# Recognition of urease subunit gamma by a nanobody

Target, urease subunit gamma: MELNPREKDKLLLFTAALLAERRKARGVKLNYPEAIALISAEVMEGARDGKTVAELMEAGRQVLRVEDVMDGIADMIHEVQVEATFPDGTKLVTVHNPIV

Starting binder, a 126-residue nanobody: EVQLVESGGGVVQPGGSLRLSCAASGFTLDDYDMHWVRQAPGKGPEWVSSIWQVFNVFLYADSVKGRFTISRDNSKNTLYLQMNSLRPEDTALYYCARTRFFADPDEIIRALRNYSSQGTLVTVSS

Computed backbone of the complex, before any changes:
């Protein structure tokens, strides 16, 4: 299968998110990039699924709790902005205070 | 040789806007994550914003979110920081930095030691 550069970028994020999810499932507290990857992947996949920007802003807040991450990580991540592709075009999704 | 050259700083009144530039040479901007860090007089360095280039993810410190926008132009190999609604506390020397993917703010601040750039000074005063 030949992938264009954008498809390759999505696979890299997805792979990072899958690894982070497996670590979380084993009870490992996540570090900074693992948390960002999981939140970002949720937004990107929801956009492809046709969820609205408003739905994804909320969905992104449901991915991780403070207990899922290493001490201090929640305080380091105040918002995550993802440029995501929706069926009707590319839009910017902002997830405010994603780890609660 | 890897070089990052910051420009676009100046003196501006509170509420004003500036756009900073970071011209990169010796590497392709698209191959690294890029960041802005600032250092106010008498304070330690503070991470401001990052772009995860490969993933188009944009990250901002709480002190600047909603006011600053990080962007890039890969054809010019240049990183930008658009600063709106400037406040006196934004007064600082601003630096850009590059890292390998997945750096956190502490790693980004440490990466500044790898460059001998002068930064670009932003002064927000009446």
């Amino acid at each position: 299968m030949e992938l264009n550069p954008r498809e390759k970028d999505k696979l890299l994020l997805f792979t990072a998110a899958l690894l982070a999810e497996r670590r979380k499932a084993r009870g490992v507290k996540l570090n900074y990039p693992e948390a960002i990857a999981l939140i970002s992947a949720e937004v990107m996949e929801g956009a492809r699924d046709g969820k609205t920007v408003a739905e994804l802003m909320e969905a992104g807040r449901q991915v991780l709790r403070v207990e899922d991450v290493m001490d201090g990580i929640a305080d380091m991540i105040h918002e995550v902005q993802v440029e995501a592709t929706f069926p009707d075009g590319t839009k910017l999704v902002t997830v405010h205070n994603p780890i609660v | 040789e890897v070089q990052l050259v910051e420009s676009g700083g100046g003196v501006v009144q509170p509420g004003g806007s500036l756009r900073l530039s970071c011209a990169a040479s010796g590497f392709t901007l698209d191959d690294y994550d890029m960041h802005w860090v600032r250092q106010a007089p008498g304070k330690g360095p503070e991470w401001v914003s990052s772009i995860w280039q490969v993933f188009n993810v944009f990250l901002y410190a709480d002190s600047v979110k909603g006011r600053f926008t990080i962007s890039r132009d890969n054809s010019k190999n240049t990183l930008y920081l658009q600063m709106n609604s400037l406040r006196p506390e934004d007064t600082a020397l601003y630096y850009c930095a590059r890292t390998r993917f997945f750096a956190d703010p502490d790693e980004i601040i440490r990466a500044l030691r790898n460059y001998s750039s002068q930064g670009t000074l932003v002064t927000v005063s009446s």

The site on the target has a helical part, including D9, L12, L13, Y32, P33, I36, S40 and M76, and a strand running from H78 to E83. In the starting binder, W52, V54, F55, F102, D104 and P105 face the helices, N56 and F58 form backbone hydrogen bonds with the strand, and L59 touches both parts. Numbering is sequential along each chain and follows no antibody scheme.

However plausible, all structures and binding effects described here are computed, not measured. Each design modifies the current lead, the best binder so far, and its substitutions are carried forward only if it takes over that role.

1. F58->Q + L59->T alters two neighbours. Binder F58 pairs its backbone with target Q81 and rests against Q81 and L92, while binder L59 touches target I36 and V80. The pair leaves the nanobody a much weaker binder in the prediction. No reliable bound arrangement emerges. Loss of nonpolar surface is a likely cause, though neither substitution is isolated.

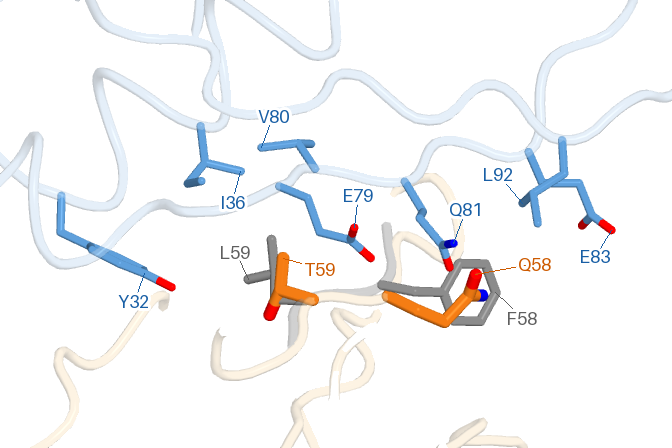
F58->Q + L59->T overlaid on the earlier pose, with old side chains gray, new ones orange and target residues, including I36, V80, Q81 and L92, blue. Dashes in these pictures mark polar contacts in a single prediction; only those that persist from model to model count as bonds in the text.

2. L59->P + F102->Y replaces the same leucine and adds a hydroxyl to the ring lying against target A16 and P33. In this variant, the modelled interaction is greatly weakened, and the binder's placement is uncertain. Proline may distort the backbone beside the paired strand, but the tyrosine could also contribute.

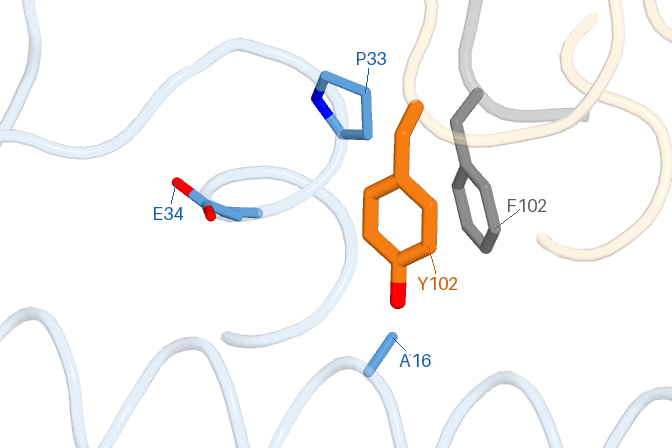
F102->Y with target A16, P33 and E34.

3. W52->H shrinks the aromatic side chain that covers target P33 and I36. One would expect this variant to bind more weakly than the current lead. Its contacts cannot be assigned with confidence, but the smaller, more polar histidine is probably a poor cover for this nonpolar patch.

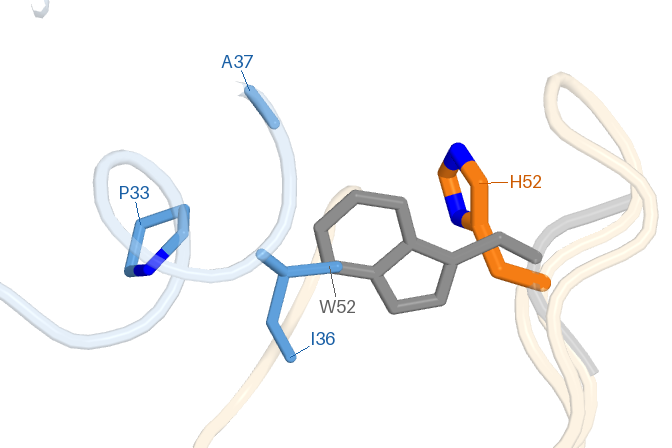
W52->H with target P33, I36 and A37.

4. L59->K + F102->I puts a charge where leucine meets target I36 and V80, and a branched chain where phenylalanine meets target A16 and P33. The pair is predicted to be strongly affinity-reducing, and yields no dependable complex. Burying a lysine would be costly, although this design cannot apportion the loss.

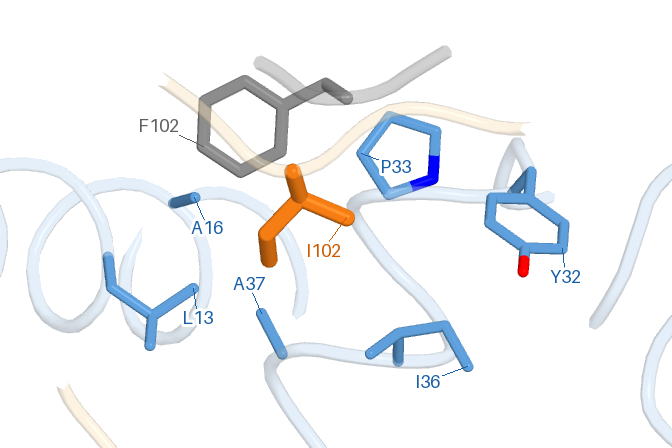
F102->I with target residues including A16, Y32, P33 and I36.

5. D30->S + V57->I changes an aspartate with no stable target contact and a valine that only grazes target I36, S40 and V80 to V82. Set against the current lead, the variant shows superior predicted binding, and both substitutions are carried forward. Binder I57 now sits firmly against target I36 and S40, and binder W52 gains contact with target Y32. Since binder S30 makes no lasting contact, better filling by isoleucine's extra carbon is the likelier explanation, though it is not tested alone.

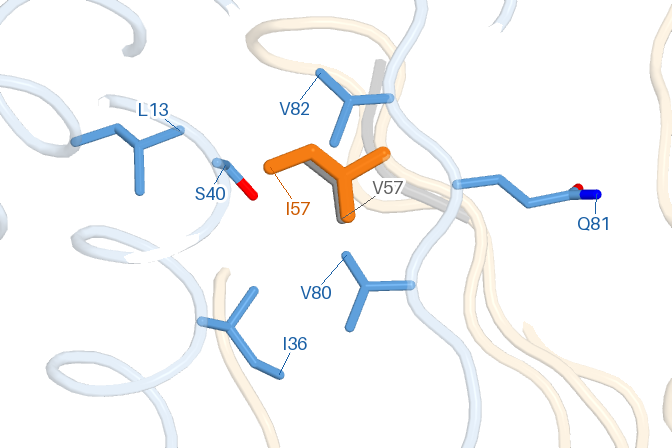
V57->I with target residues including L13, I36, S40 and V82.

6. I57->Q places a polar amide where the new isoleucine meets target I36 and S40. It leaves the nanobody a far weaker predicted binder, with no well-defined position on the target. The amide presumably gives up water without finding adequate hydrogen-bond partners.

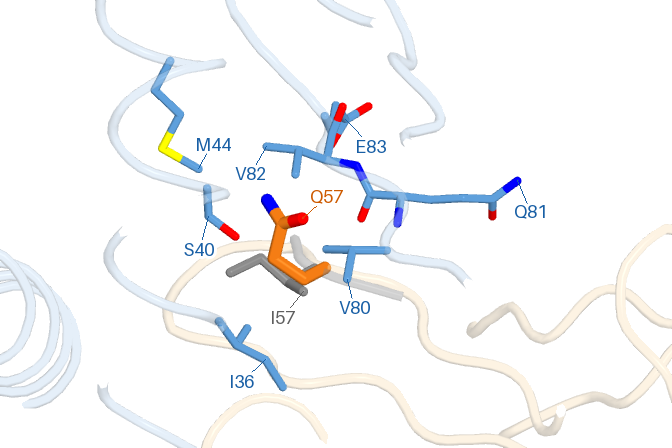
I57->Q overlaid on the earlier pose, with target residues including I36, S40 and V82.

7. V54->P puts a rigid ring in place of the valine touching target D9. In this variant, the computed interaction is essentially preserved, and the current lead stays. Proline keeps the D9 contact, and binder I57 gains one with target L13. One small nonpolar residue seems to serve as well as another here, neither complementing the aspartate's charge.

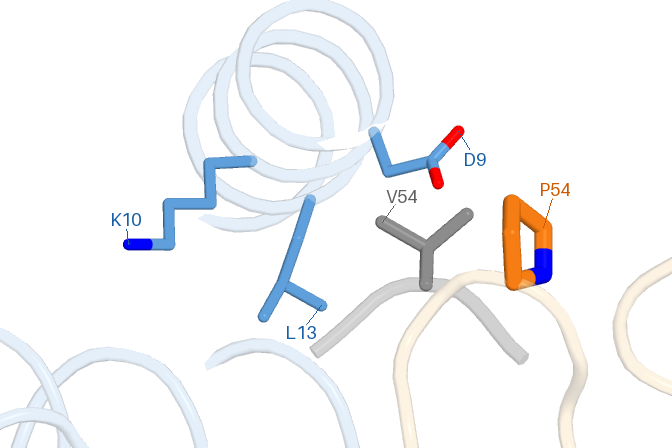
V54->P with target D9, K10 and L13.

8. L59->K, now on its own, replaces the leucine spanning target I36 and V80. One would expect this variant to bind far more weakly than the current lead. No trustworthy complex is obtained. The lysine alone suffices for a large loss, probably because these hydrocarbon side chains offer nothing to offset a buried charge.

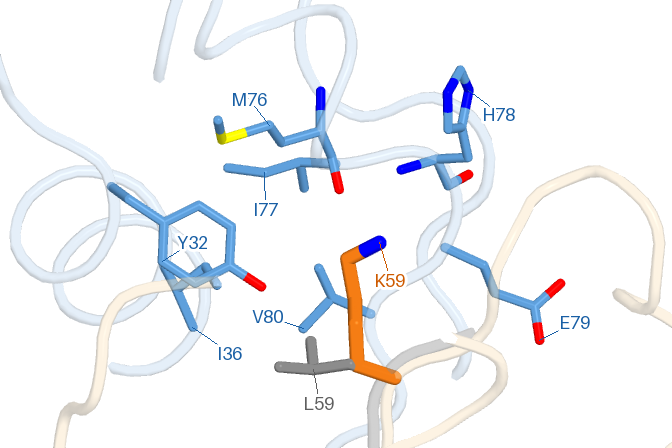
L59->K overlaid on the earlier pose, with target residues including I36, M76 and V80.

9. F102->Y + D104->E makes two conservative changes. In the current lead, F102 touches target P33, and D104 lies against target Y32 and M76. The prediction marks the pair as strongly affinity-reducing. The tyrosine still meets P33, while the glutamate keeps Y32 but loses M76. So modest a change in contacts does not readily explain the size of the loss, and either substitution could be responsible.

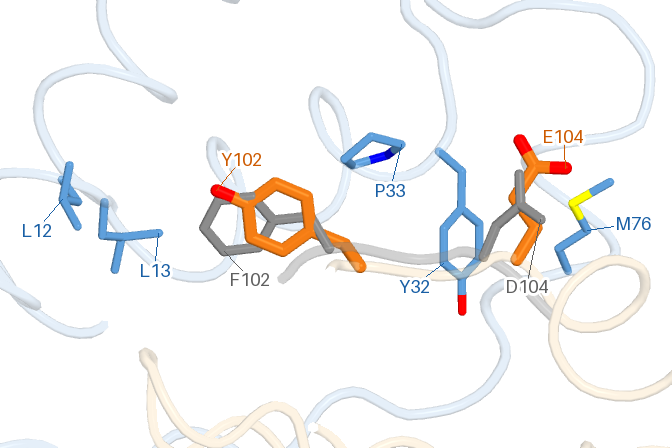
F102->Y + D104->E with target residues including Y32, P33 and M76.

10. F102->D exchanges the ring on target P33 for a short acidic side chain. Compared with the current lead, its predicted binding is far inferior. The binder cannot be placed reliably, but a carboxylate may be poorly solvated so close to the target's proline.

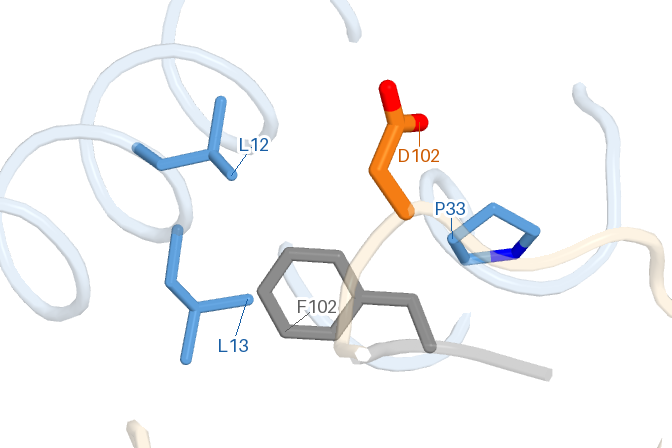
F102->D overlaid on the earlier pose, with target L12, L13 and P33.

11. V54->K puts a long, positively charged side chain where valine touches target D9. It leaves the nanobody a much stronger predicted binder, and this design becomes the current lead. The lysine keeps the contact and adds a salt bridge to D9. Elsewhere, binder I57 gains target L13, and binder D104 loses target M76. Charge pairing is the likely source of the gain, since proline at this position also brought the L13 contact without benefit.

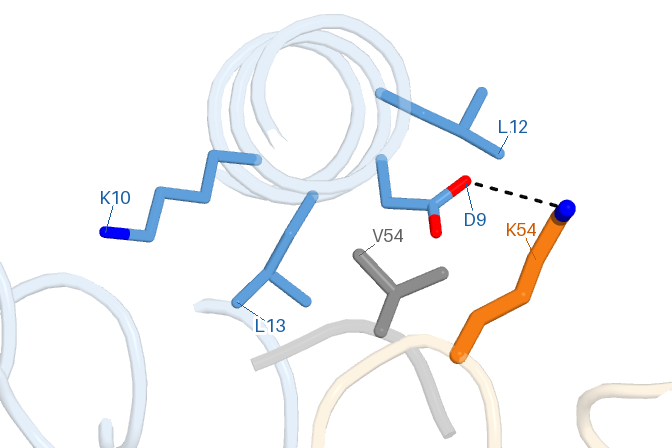
V54->K with target D9, K10, L12 and L13.

12. W52->K introduces lysine in place of the tryptophan, which now covers target Y32, P33 and I36. In this variant, the modelled interaction is greatly weakened. The new lysine holds no steady contact, and the salt bridge from binder K54 disappears. Binder F55 and Y60 also lose target L12 and Q81, respectively, although binder D104 regains target M76. Together with the histidine result, this suggests that the broad indole both covers the patch and positions its neighbours.

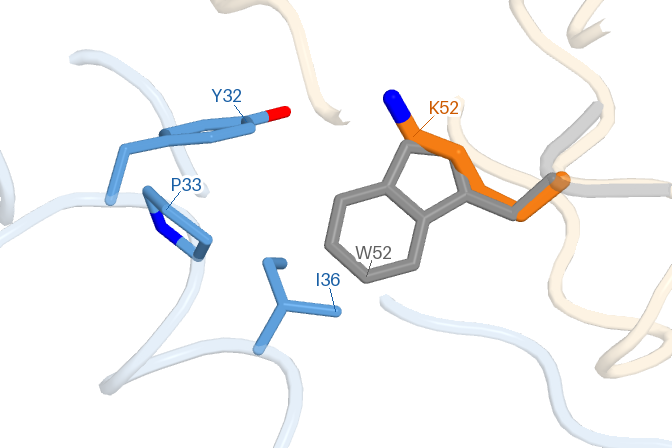
W52->K with target Y32, P33 and I36.

13. W52->L + P105->M replaces that tryptophan and the proline resting on target Y32 and M76, keeping both positions nonpolar. One would expect much weaker binding than with the current lead. Methionine retains the proline's partners, but leucine merely brushes target I36. Binder W47, D62 and F102 gain interactions with target M76, H78 and A16, respectively, while binder K65 loses a hydrogen bond to target N97 and binder D104 loses target Y32. Leucine may simply be too small, though an effect of methionine on loop shape cannot be excluded.

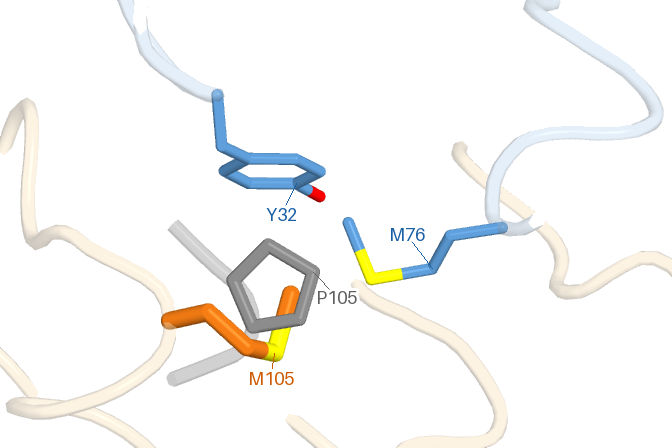
P105->M with target Y32 and M76, the old binder overlaid on the new pose.

14. K54->H + L59->H substitutes histidine for both the lysine paired with target D9 and the leucine on target I36 and V80. The pair is computed to be strongly affinity-reducing, with no convincing binding geometry. Histidine, mostly uncharged yet polar, plausibly reproduces neither the salt bridge nor the nonpolar fit. The share of each is unknown.

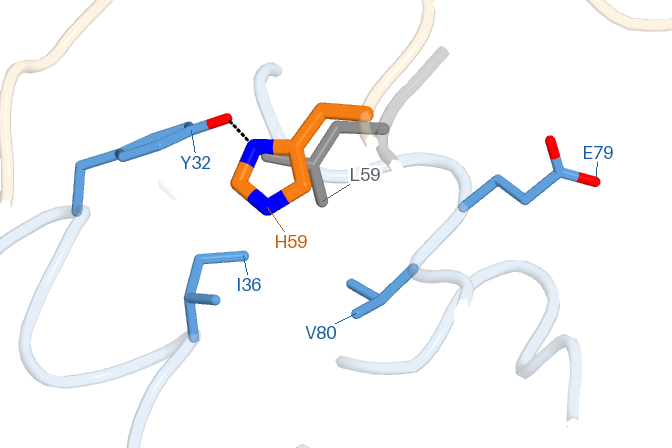
L59->H with target Y32, I36, E79 and V80.

15. K54->Y + F55->D changes the same lysine and the adjacent phenylalanine, which lies across target D9, L12 and L13. Against the current lead, the variant's predicted binding is far inferior. Tyrosine contacts D9 and L12 without a salt bridge, the new aspartate only skims target E83, and binder W52 loses target Y32. Lost charge pairing and lost cover for the target's leucines may both contribute.

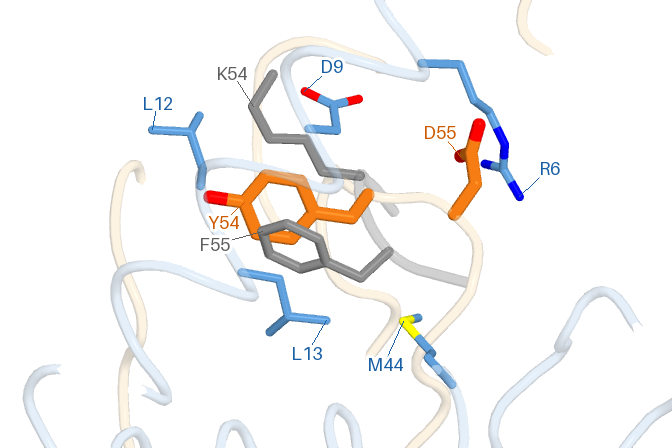
K54->Y + F55->D with target residues including D9, L12 and L13.

16. F55->I swaps the ring on target D9, L12 and L13 for a smaller aliphatic group. It leaves the nanobody a weaker binder by prediction. Isoleucine keeps D9 and L13 but misses L12. Binder I57 also loses target L13, while binder D104 regains target M76. The ring's reach appears to matter in addition to its hydrophobicity.

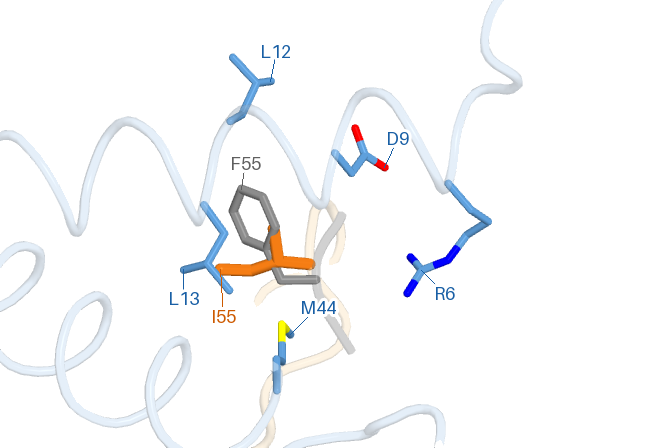
F55->I with target residues including D9, L12 and L13.

17. F102->G removes the side chain that touches target P33. In this variant, the modelled interaction is strengthened, and it becomes the current lead. Glycine makes only glancing contact with target Y32 and P33. Binder D104 recovers target M76, and binder Y60 loses target Q81. These contacts do not clearly explain the gain. Glycine may let the loop settle more comfortably, without the charge that aspartate brought to this position.

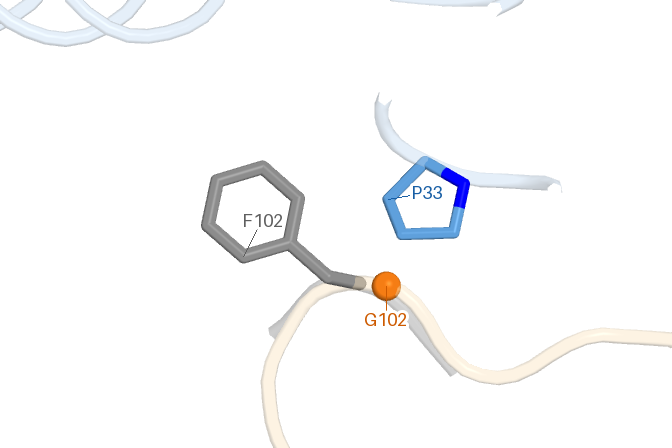
F102->G with target P33.

18. I57->T + A103->K changes the isoleucine lodged against target L13, I36 and S40, and an alanine that scarcely reaches target Y32. The pair is predicted to be strongly affinity-reducing. Threonine forms a hydrogen bond to S40 but gives up the packing, and the lysine remains marginal. Binder F55 loses target D9, and binder N56 loses a hydrogen bond to target E83. As with glutamine, a polar residue seems a poor trade at position 57, although the lysine may share responsibility.

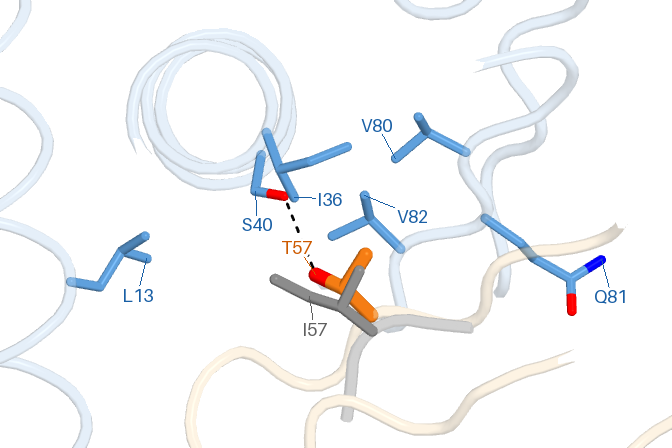
I57->T with target residues including L13, I36 and S40.

19. P105->G removes the ring that rests on target Y32 and M76. Set against the current lead, the variant shows far inferior predicted binding. Glycine makes no persistent target contact, so the loss probably reflects missing packing, perhaps compounded by a looser loop.

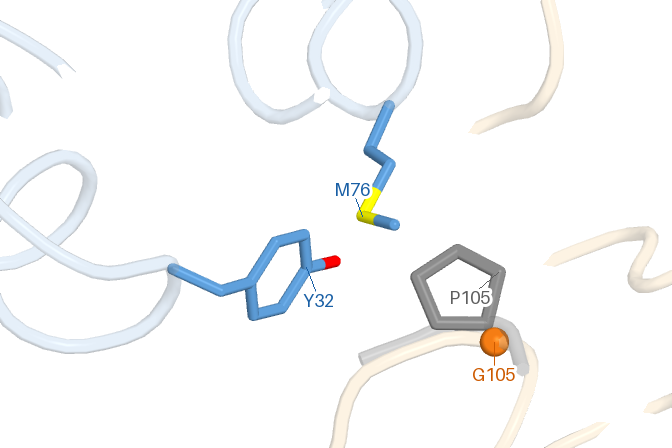
P105->G with target Y32 and M76.

The best design overall is design 17, which carries D30->S + V54->K + V57->I + F102->G. It is predicted to bind far better than the starting nanobody, and its interface is modelled with confidence.

Final sequence: EVQLVESGGGVVQPGGSLRLSCAASGFTLSDYDMHWVRQAPGKGPEWVSSIWQKFNIFLYADSVKGRFTISRDNSKNTLYLQMNSLRPEDTALYYCARTRFGADPDEIIRALRNYSSQGTLVTVSS

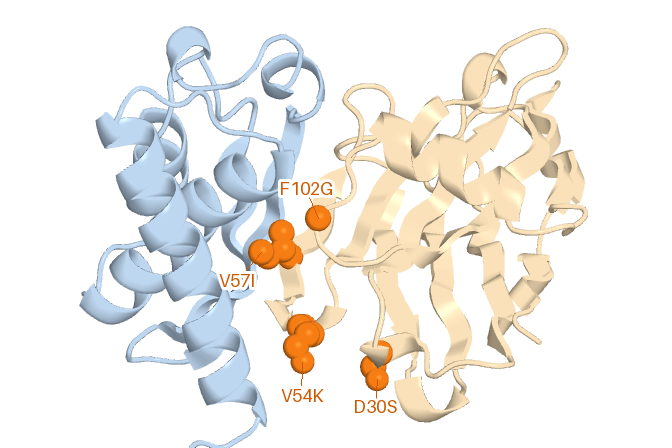
The final complex, with the target pale blue, the binder pale orange and the side chains that differ from the start as orange spheres.

For this target, the predictions favor a well-filled nonpolar core on the binder: tryptophan at 52 over target Y32, P33 and I36; phenylalanine at 55 across target L12 and L13; isoleucine at 57 against target L13, I36 and S40; and leucine at 59 on target I36 and V80. Beside this core, they favor lysine at 54 to pair with target D9. Binder N56, F58 and Y60 form backbone hydrogen bonds with target E83, Q81 and E79, respectively, an arrangement probably worth keeping although no design tests it separately. In the binder loop facing target Y32 and M76, the favored residues are proline at 105 and glycine at 102, with D104 retained.

The predictions argue against histidine or lysine at binder position 52, a smaller aliphatic group at 55, polar side chains at 57, lysine at 59, aspartate at 102 and glycine at 105. Overall, they favor a binder that keeps the target's nonpolar surface covered and adds charge where an opposite charge can meet it.